Target, an NFACT RNA-binding domain-containing protein from a viral metagenome: MKTLYIDNYTYRIGANAKENDQLIESSDKLDTWFHLDDLPSCHGIINCPIDKLSKQIIYLCAINIKKNSKFKKICNVKVVYTQIENIKKTDKLGEVQLLKKCKTILV

Starting nanobody (VHH): QVQLVESGGGLVQAGGSLRLSCAASGITFRIDLMAWYRQDPGKQRALVARITRGGRAFYDDSVKGRFTISRDNAKNTVHLQMNSLKPEDTAVYYCNALMADIDKDYWGQGTQVTVSS

A model of the two together, with the target as the first chain:
Amino acid sequence: MKTLYIDNYTYRIGANAKENDQLIESSDKLDTWFHLDDLPSCHGIINCPIDKLSKQIIYLCAINIKKNSKFKKICNVKVVYTQIENIKKTDKLGEVQLLKKCKTILV
Amino acid sequence: QVQLVESGGGLVQAGGSLRLSCAASGITFRIDLMAWYRQDPGKQRALVARITRGGRAFYDDSVKGRFTISRDNAKNTVHLQMNSLKPEDTAVYYCNALMADIDKDYWGQGTQVTVSS
Repeated sequence: MKTLYIDNYTYRIGANAKENDQLIESSDKLDTWFHLDDLPSCHGIINCPIDKLSKQIIYLCAINIKKNSKFKKICNVKVVYTQIENIKKTDKLGEVQLLKKCKTILV
Repeated sequence: QVQLVESGGGLVQAGGSLRLSCAASGITFRIDLMAWYRQDPGKQRALVARITRGGRAFYDDSVKGRFTISRDNAKNTVHLQMNSLKPEDTAVYYCNALMADIDKDYWGQGTQVTVSS
């Protein structure tokens, strides 16, 4: 489990499927979740509602997901982000399903 | 031995259409990303379009709305539908496939696209 402190917020990144599940289960429904769009990725969660995040903080959260992925050298990778209430865990460890269309940022 | 083979290039008049195809063979690892690049003489290869296994596409701004990338995971093929072609689209087009699990990508030999006015 990797922890970053951004302003007054705590950003946590799961290191494996077990940590990703534990991180989601321990997070508030309004916390903001980050993941690579349709690519294998760790999960990042910041303890802040999405509408209170600045664009700079969103970028920092997104770039750290890419840097901790197998796609760190690829330009213009899309990162999806949404609040925990809009994701649902599947029966596969560390996997989630998006309940609605989510916001994205290129990094 | 992994091989990528492009086809579908050629000469076409401005405003016309072409469909590029690329078939990958010898695949032993998952292909995470398939892409089309272009190369102009004396320049580095530039990304035109990229697609994930689930169909999420990214396009260079110059081709957005005119080109459509697609892939068939069962056949390990990727296609580029090129519509409303312009003389500026003239280049050699290369297929690329990335296998992230082994940190390796592969390139085809390229197919020439020439758009006349």

The site lay mostly in two target loop segments, Asp37 to Pro40 and Lys70 to Val77, with Lys78 and Leu106 supplied by strands. The binder's CDR1 and CDR3 covered a hydrophobic patch formed by target Leu39, Phe71 and Ile74, and CDR3 also paired with target Lys70. CDR2 met the target's acidic Asp37 and Asp38 and the backbone of its Cys75 and Asn76.

Residues are numbered sequentially along each chain, not by an antibody scheme. All structures and binding outcomes here were computed, and none was measured.

## Candidate 1: A57T and D101E

Binder Ala57 had no stable target contact, while Asp101 formed a salt bridge with target Lys70. Together, the changes were predicted to be neutral, and the starting design remained the current lead. Thr57 grazed target Lys78, and the longer Glu101 lost the bridge. Either both effects were small or they offset each other.

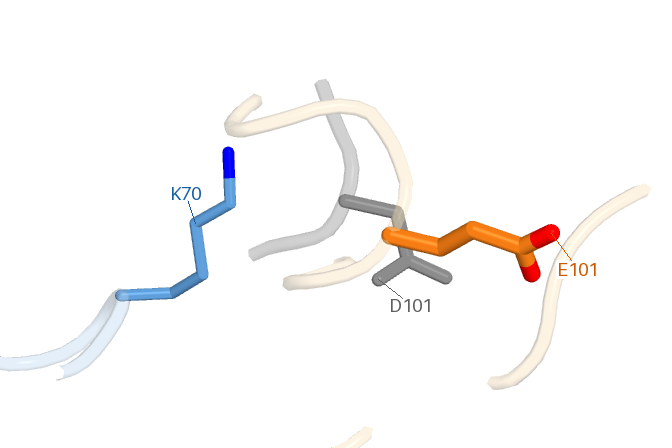
D101E is shown beside target Lys70, with the old side chain gray, the new one orange and the target blue. Here and below, any dashes link polar atoms that lie close in one sampled model; a bond that most other predictions lack is treated as absent in the text.

## Candidate 2: G54T

The backbone of binder Gly54, in CDR2, hydrogen-bonded to target Asp38. Threonine here was predicted to diminish binding. It still bonded to Asp38 and also packed against it, so the contacts did not explain the loss. A branched residue may have strained a turn suited to glycine.

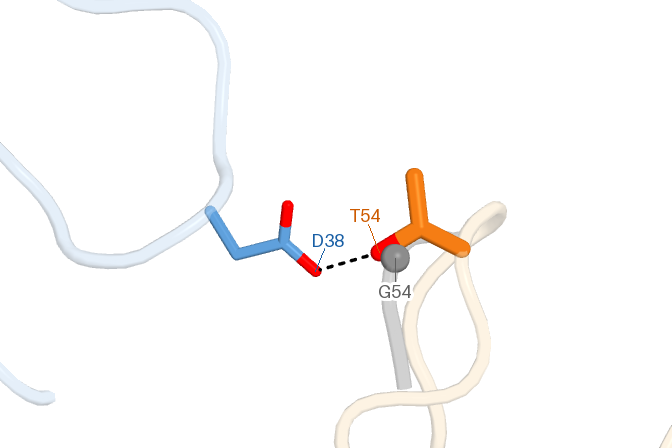
G54T is shown with target Asp38.

## Candidate 3: R56S and A57T

Binder Arg56 lay against target Asp37 and Asp38, forming a salt bridge with the former, while Ala57 made no lasting contact. This candidate ranked higher and became the current lead. Ser56 hydrogen-bonded to Asp37, and Thr57 made a backbone hydrogen bond with target Lys78. Short polar residues may have seated CDR2 better, although neither change was tested alone.

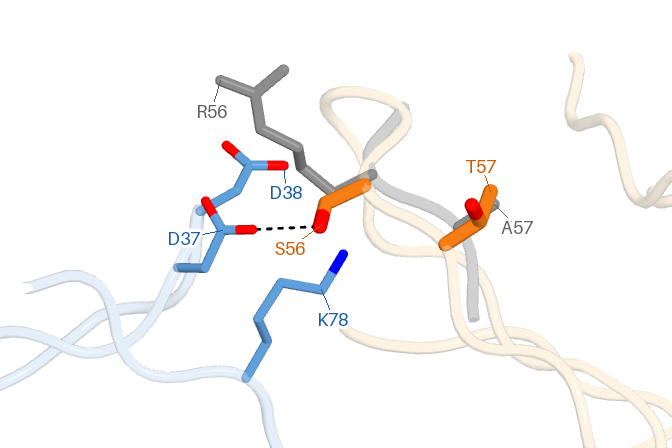
R56S and A57T are shown with target Asp37, Asp38 and Lys78.

## Candidate 4: D101V

In CDR3, binder Asp101 paired with target Lys70. The valine variant was less likely to bind, by the model. Val101 only brushed the lysine. Since glutamate had been tolerated alongside A57T without a bridge, the negative charge or polarity may have mattered more than the exact pairing.

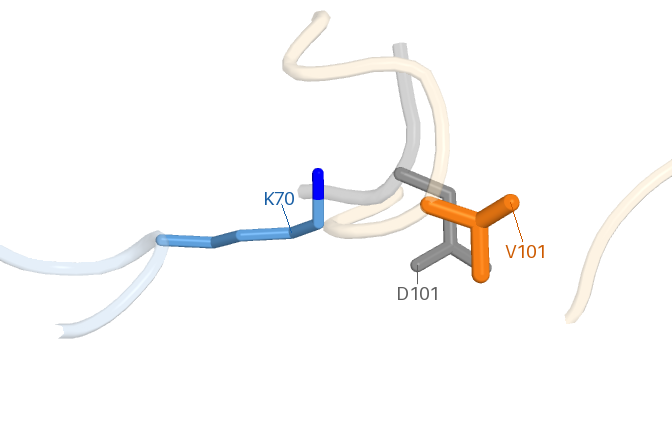
D101V is shown near target Lys70.

## Candidate 5: L33W

Binder Leu33, in CDR1, rested on target Leu39 and Phe71. Tryptophan was predicted to be strongly deleterious. The nanobody could no longer be placed reliably, perhaps because the indole ring was too large for this part of the patch.

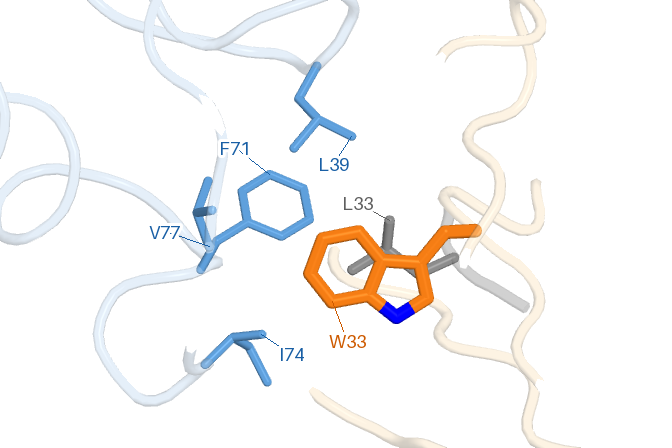
L33W is shown among target Leu39, Phe71, Ile74 and Val77.

## Candidate 6: G54E

Glutamate replaced binder Gly54, whose backbone bonded to target Asp38. The candidate ranked far below the current lead, and no dependable binding arrangement emerged. Repulsion from Asp38 plausibly added to the cost of losing glycine.

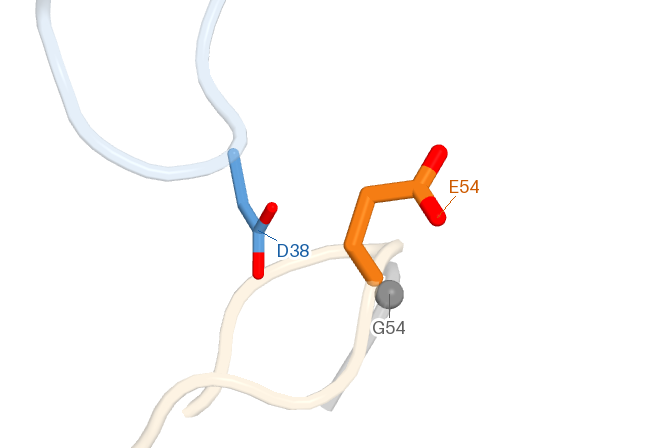
G54E is shown beside target Asp38.

## Candidate 7: R50L and S56I

Binder Arg50 hydrogen-bonded to the backbone of target Cys75 and Asn76, and binder Ser56 to target Asp37. The two changes were predicted to diminish binding sharply, leaving the geometry of the complex uncertain. Neither aliphatic side chain could make those hydrogen bonds, a likely cause, but their separate costs were unresolved.

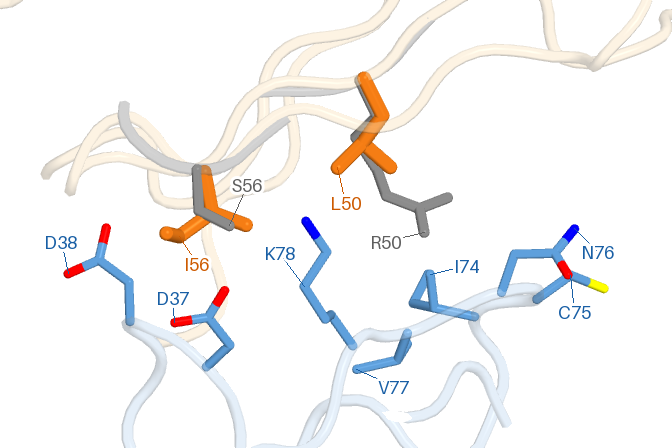
R50L and S56I are overlaid on the earlier design's pose, near target Asp37, Asp38 and Ile74 through Lys78.

## Candidate 8: D32I and D101N

Binder Asp32 lay against target Phe71, and binder Asp101 bridged to target Lys70. By the model, this candidate was much less likely to bind. It had no well-defined position on the target. Removing two negative charges facing a lysine-rich loop may have been responsible, though neither change could be singled out.

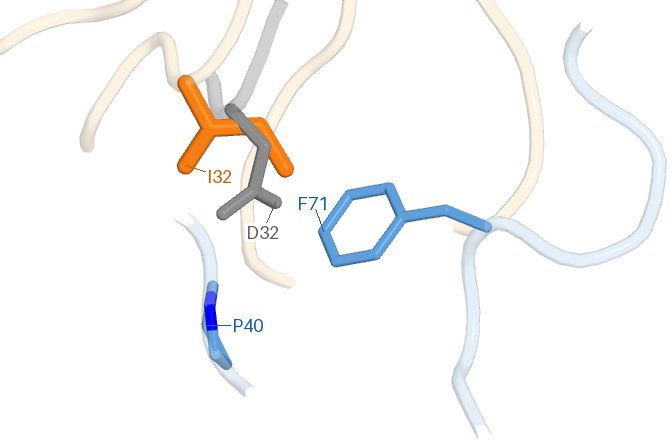
D32I is shown with target Pro40 and Phe71.

## Candidate 9: R50S

This change shortened binder Arg50, which reached the backbone of target Cys75 and Asn76. The candidate ranked lower. Ser50 made no persistent contact, probably being too short to span the gap. Elsewhere, binder Leu33 left target Leu39, binder Asp32 met target Pro40, and binder Asp103 replaced Asp101 as the partner of target Lys70.

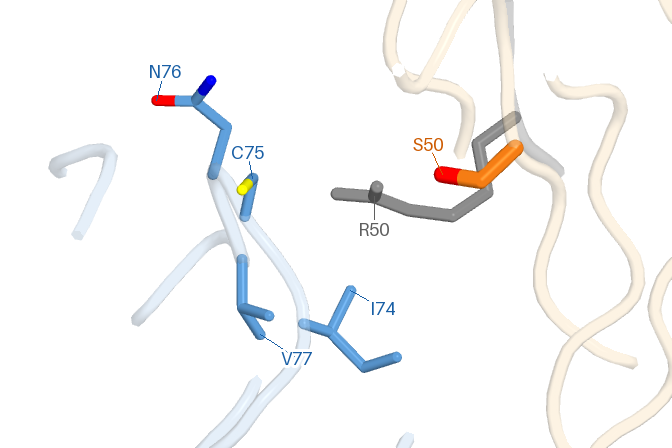
R50S is shown facing target Ile74, Cys75, Asn76 and Val77.

## Candidate 10: F58I

Binder Phe58, in CDR2, contacted target Asn76 and Leu106. Isoleucine was predicted to boost binding and was carried forward. Ile58 kept Asn76 but exchanged Leu106 for target Lys78. The smaller, branched side chain may have fitted better against the lysine's aliphatic stem.

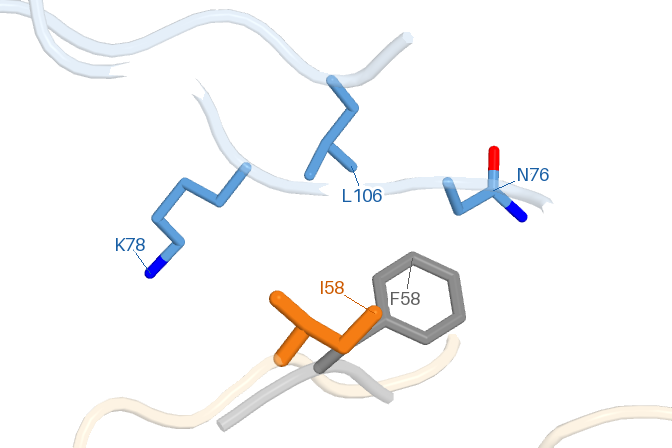
F58I is shown with target Asn76, Lys78 and Leu106.

## Candidate 11: A100M

Binder Ala100, in CDR3, sat against target Lys70 and Phe71. With methionine there, the design ranked much lower. Met100 retained both contacts, but binder Asp32 and Leu98 lost Phe71, and binder Leu33 lost target Leu39. The added bulk probably wedged its neighbours off the patch.

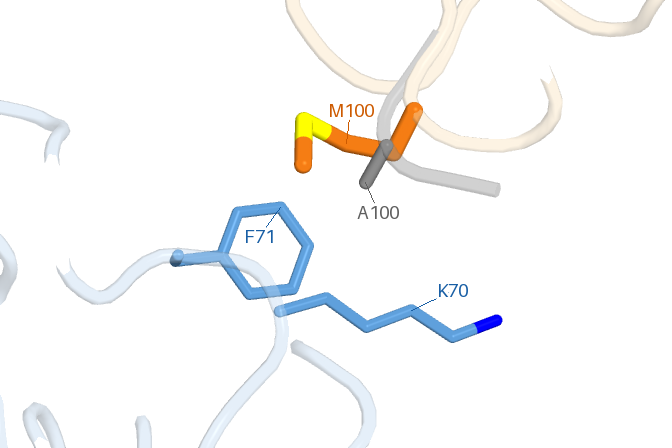
A100M is shown against target Lys70 and Phe71.

## Candidate 12: L33E

Glutamate replaced binder Leu33, which touched target Leu39 and Phe71. The predicted effect was severely deleterious, and no reliable complex was obtained. Burying a charge against nonpolar residues was the likely cost. Taken with L33W, this suggested that both size and hydrophobicity mattered here.

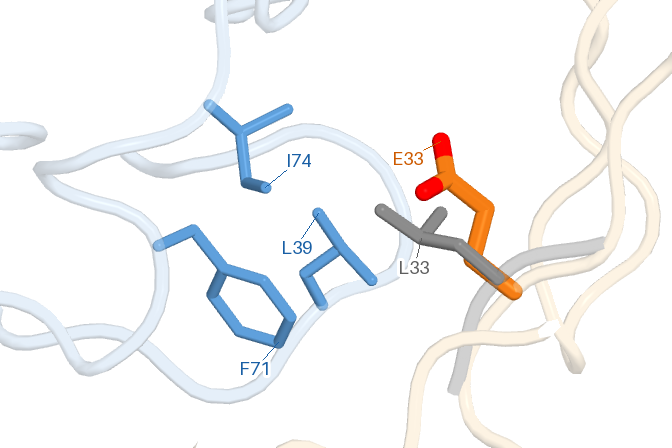
L33E is superimposed on the earlier design's pose, with target Leu39, Phe71 and Ile74.

## Candidate 13: L98F

Binder Leu98, in CDR3, covered target Phe71 and Ile74. The phenylalanine variant was more likely to bind, by the model, and became the current lead. Phe98 kept both contacts and added target Lys73, while binder Leu33 regained its starting contact with Ile74. The broader ring appeared to cover the patch more fully.

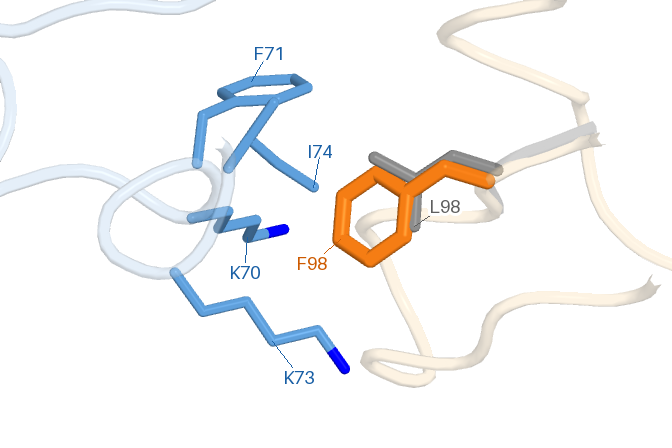
L98F is shown with target Lys70, Phe71, Lys73 and Ile74.

## Candidate 14: T52A

Binder Thr52, in CDR2, hydrogen-bonded to target Asp38 and packed against both it and Leu39. Alanine was predicted to diminish binding. Ala52 kept only the packing against Asp38. Binder Gly55 and Ser56 gained backbone hydrogen bonds with that aspartate, but these apparently did not make up for threonine's hydroxyl and methyl groups.

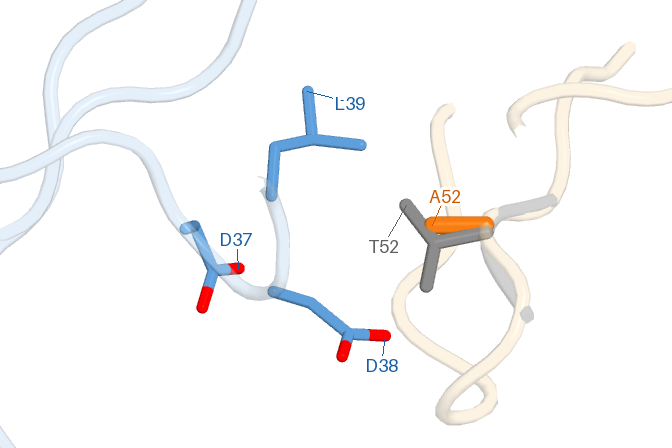
T52A is shown near target Asp37, Asp38 and Leu39.

## Candidate 15: I58F and M99V

Binder Ile58 touched target Asn76 and Lys78, whereas binder Met99 had no consistent partner. The combination was predicted to be neutral and was not retained. Phe58 again met target Asn76 and Leu106, and Val99 stayed unengaged. The contacts did not explain why reversing F58I cost nothing evident; M99V may have compensated, or isoleucine's advantage may have depended on context.

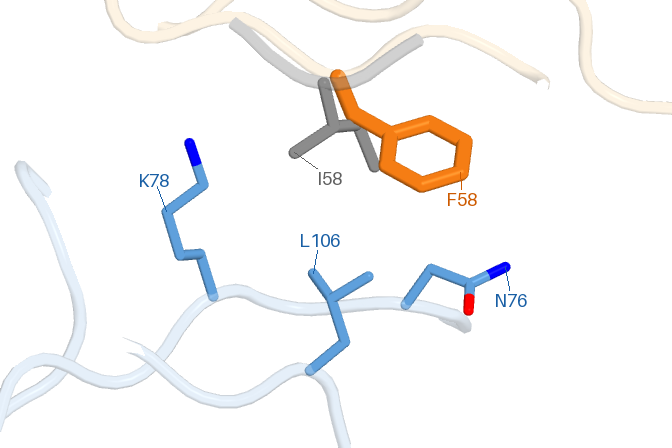
I58F is shown beside target Asn76, Lys78 and Leu106.

## Candidate 16: R50W and G54H

Binder Arg50 bonded to the backbone of target Cys75 and Asn76, and binder Gly54 to target Asp38. This candidate ranked far lower and could not be docked with confidence. Other single changes at both positions had been unfavorable, so either ring, or both, could have disrupted CDR2.

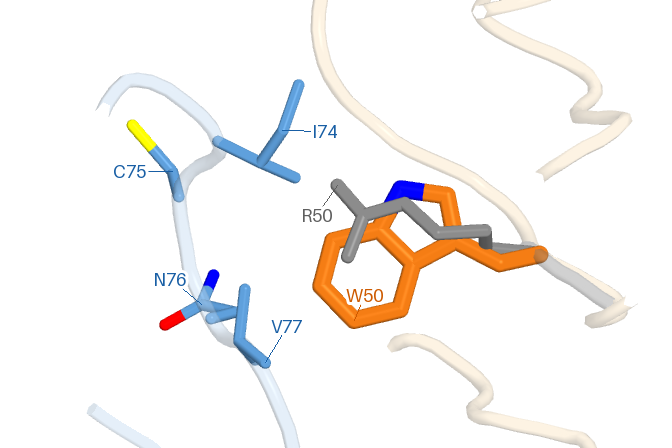
R50W is overlaid on the earlier design's pose, beside target Ile74 through Val77.

## Candidate 17: G54R

Arginine replaced binder Gly54 at its backbone contact with target Asp38. The change was predicted to be deleterious. Arg54 nevertheless formed a salt bridge with Asp38, and both it and binder Ser56 packed against that residue. Even a complementary charge thus seemed unable to replace glycine's backbone freedom.

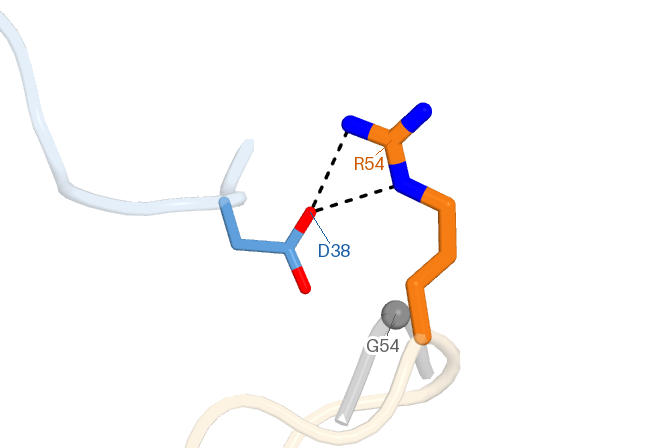
G54R is shown with target Asp38.

## Candidate 18: I58E and A100D

Binder Ile58 lay against target Asn76 and Lys78, and binder Ala100 against target Lys70 and Phe71. The model rated this candidate far less likely to bind and found no convincing placement. Despite the nearby lysines, carboxylates may have been costly to bury at these packing positions, although their effects were not separated.

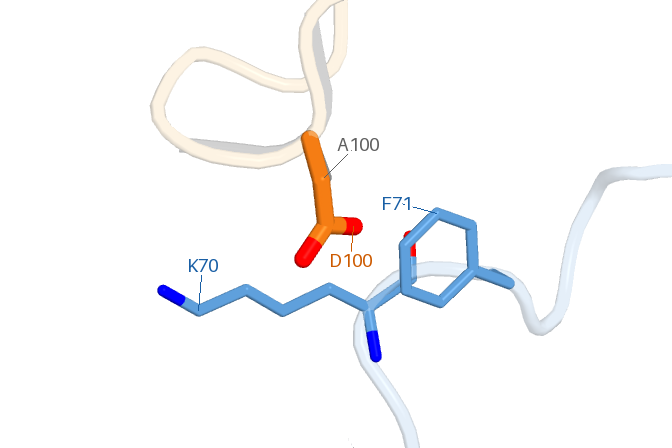
A100D is superimposed on the earlier design's pose, with target Lys70 and Phe71.

## Final design and site preferences

Candidate 13 was the best overall, carrying R56S, A57T, F58I and L98F. It ranked far above the starting design, and its interface was predicted with moderate confidence.

Final sequence: QVQLVESGGGLVQAGGSLRLSCAASGITFRIDLMAWYRQDPGKQRALVARITRGGSTIYDDSVKGRFTISRDNAKNTVHLQMNSLKPEDTAVYYCNAFMADIDKDYWGQGTQVTVSS

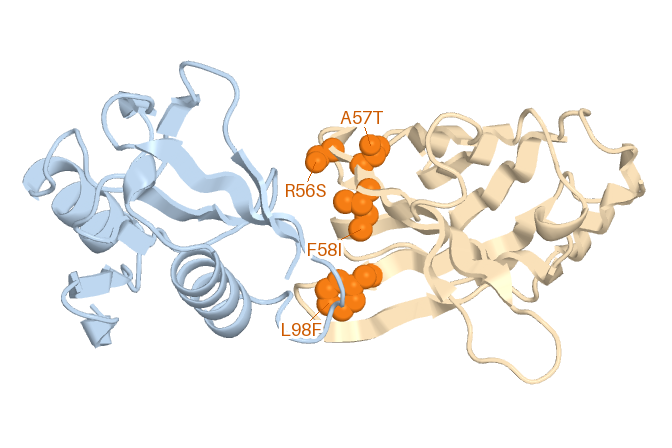
The final complex is shown with the target pale blue, the binder pale orange and the side chains that differ from the start as orange spheres.

Over the target's Leu39, Phe71 and Ile74 patch, the predictions favored nonpolar binder residues of particular sizes: a medium Leu33, an aromatic Phe98 and a small Ala100. They also favored keeping the surrounding binder acids, with Asp32 against target Phe71 and Asp101 near target Lys70. Binder Asp103 paired with target Lys73 in the final model but was never varied.

In the binder's CDR2, the predictions favored a long hydrogen-bond donor, Arg50, for the target backbone, and Thr52 and Gly54 for target Asp38. The short polar Ser56 and Thr57 were favored as a pair, as was a hydrophobic residue at 58, with isoleucine tentatively ahead. They disfavored bulk at binder positions 33 and 100, acids in place of nonpolar packing residues, and every tested replacement of Arg50, Thr52 or Gly54, even one that added a salt bridge.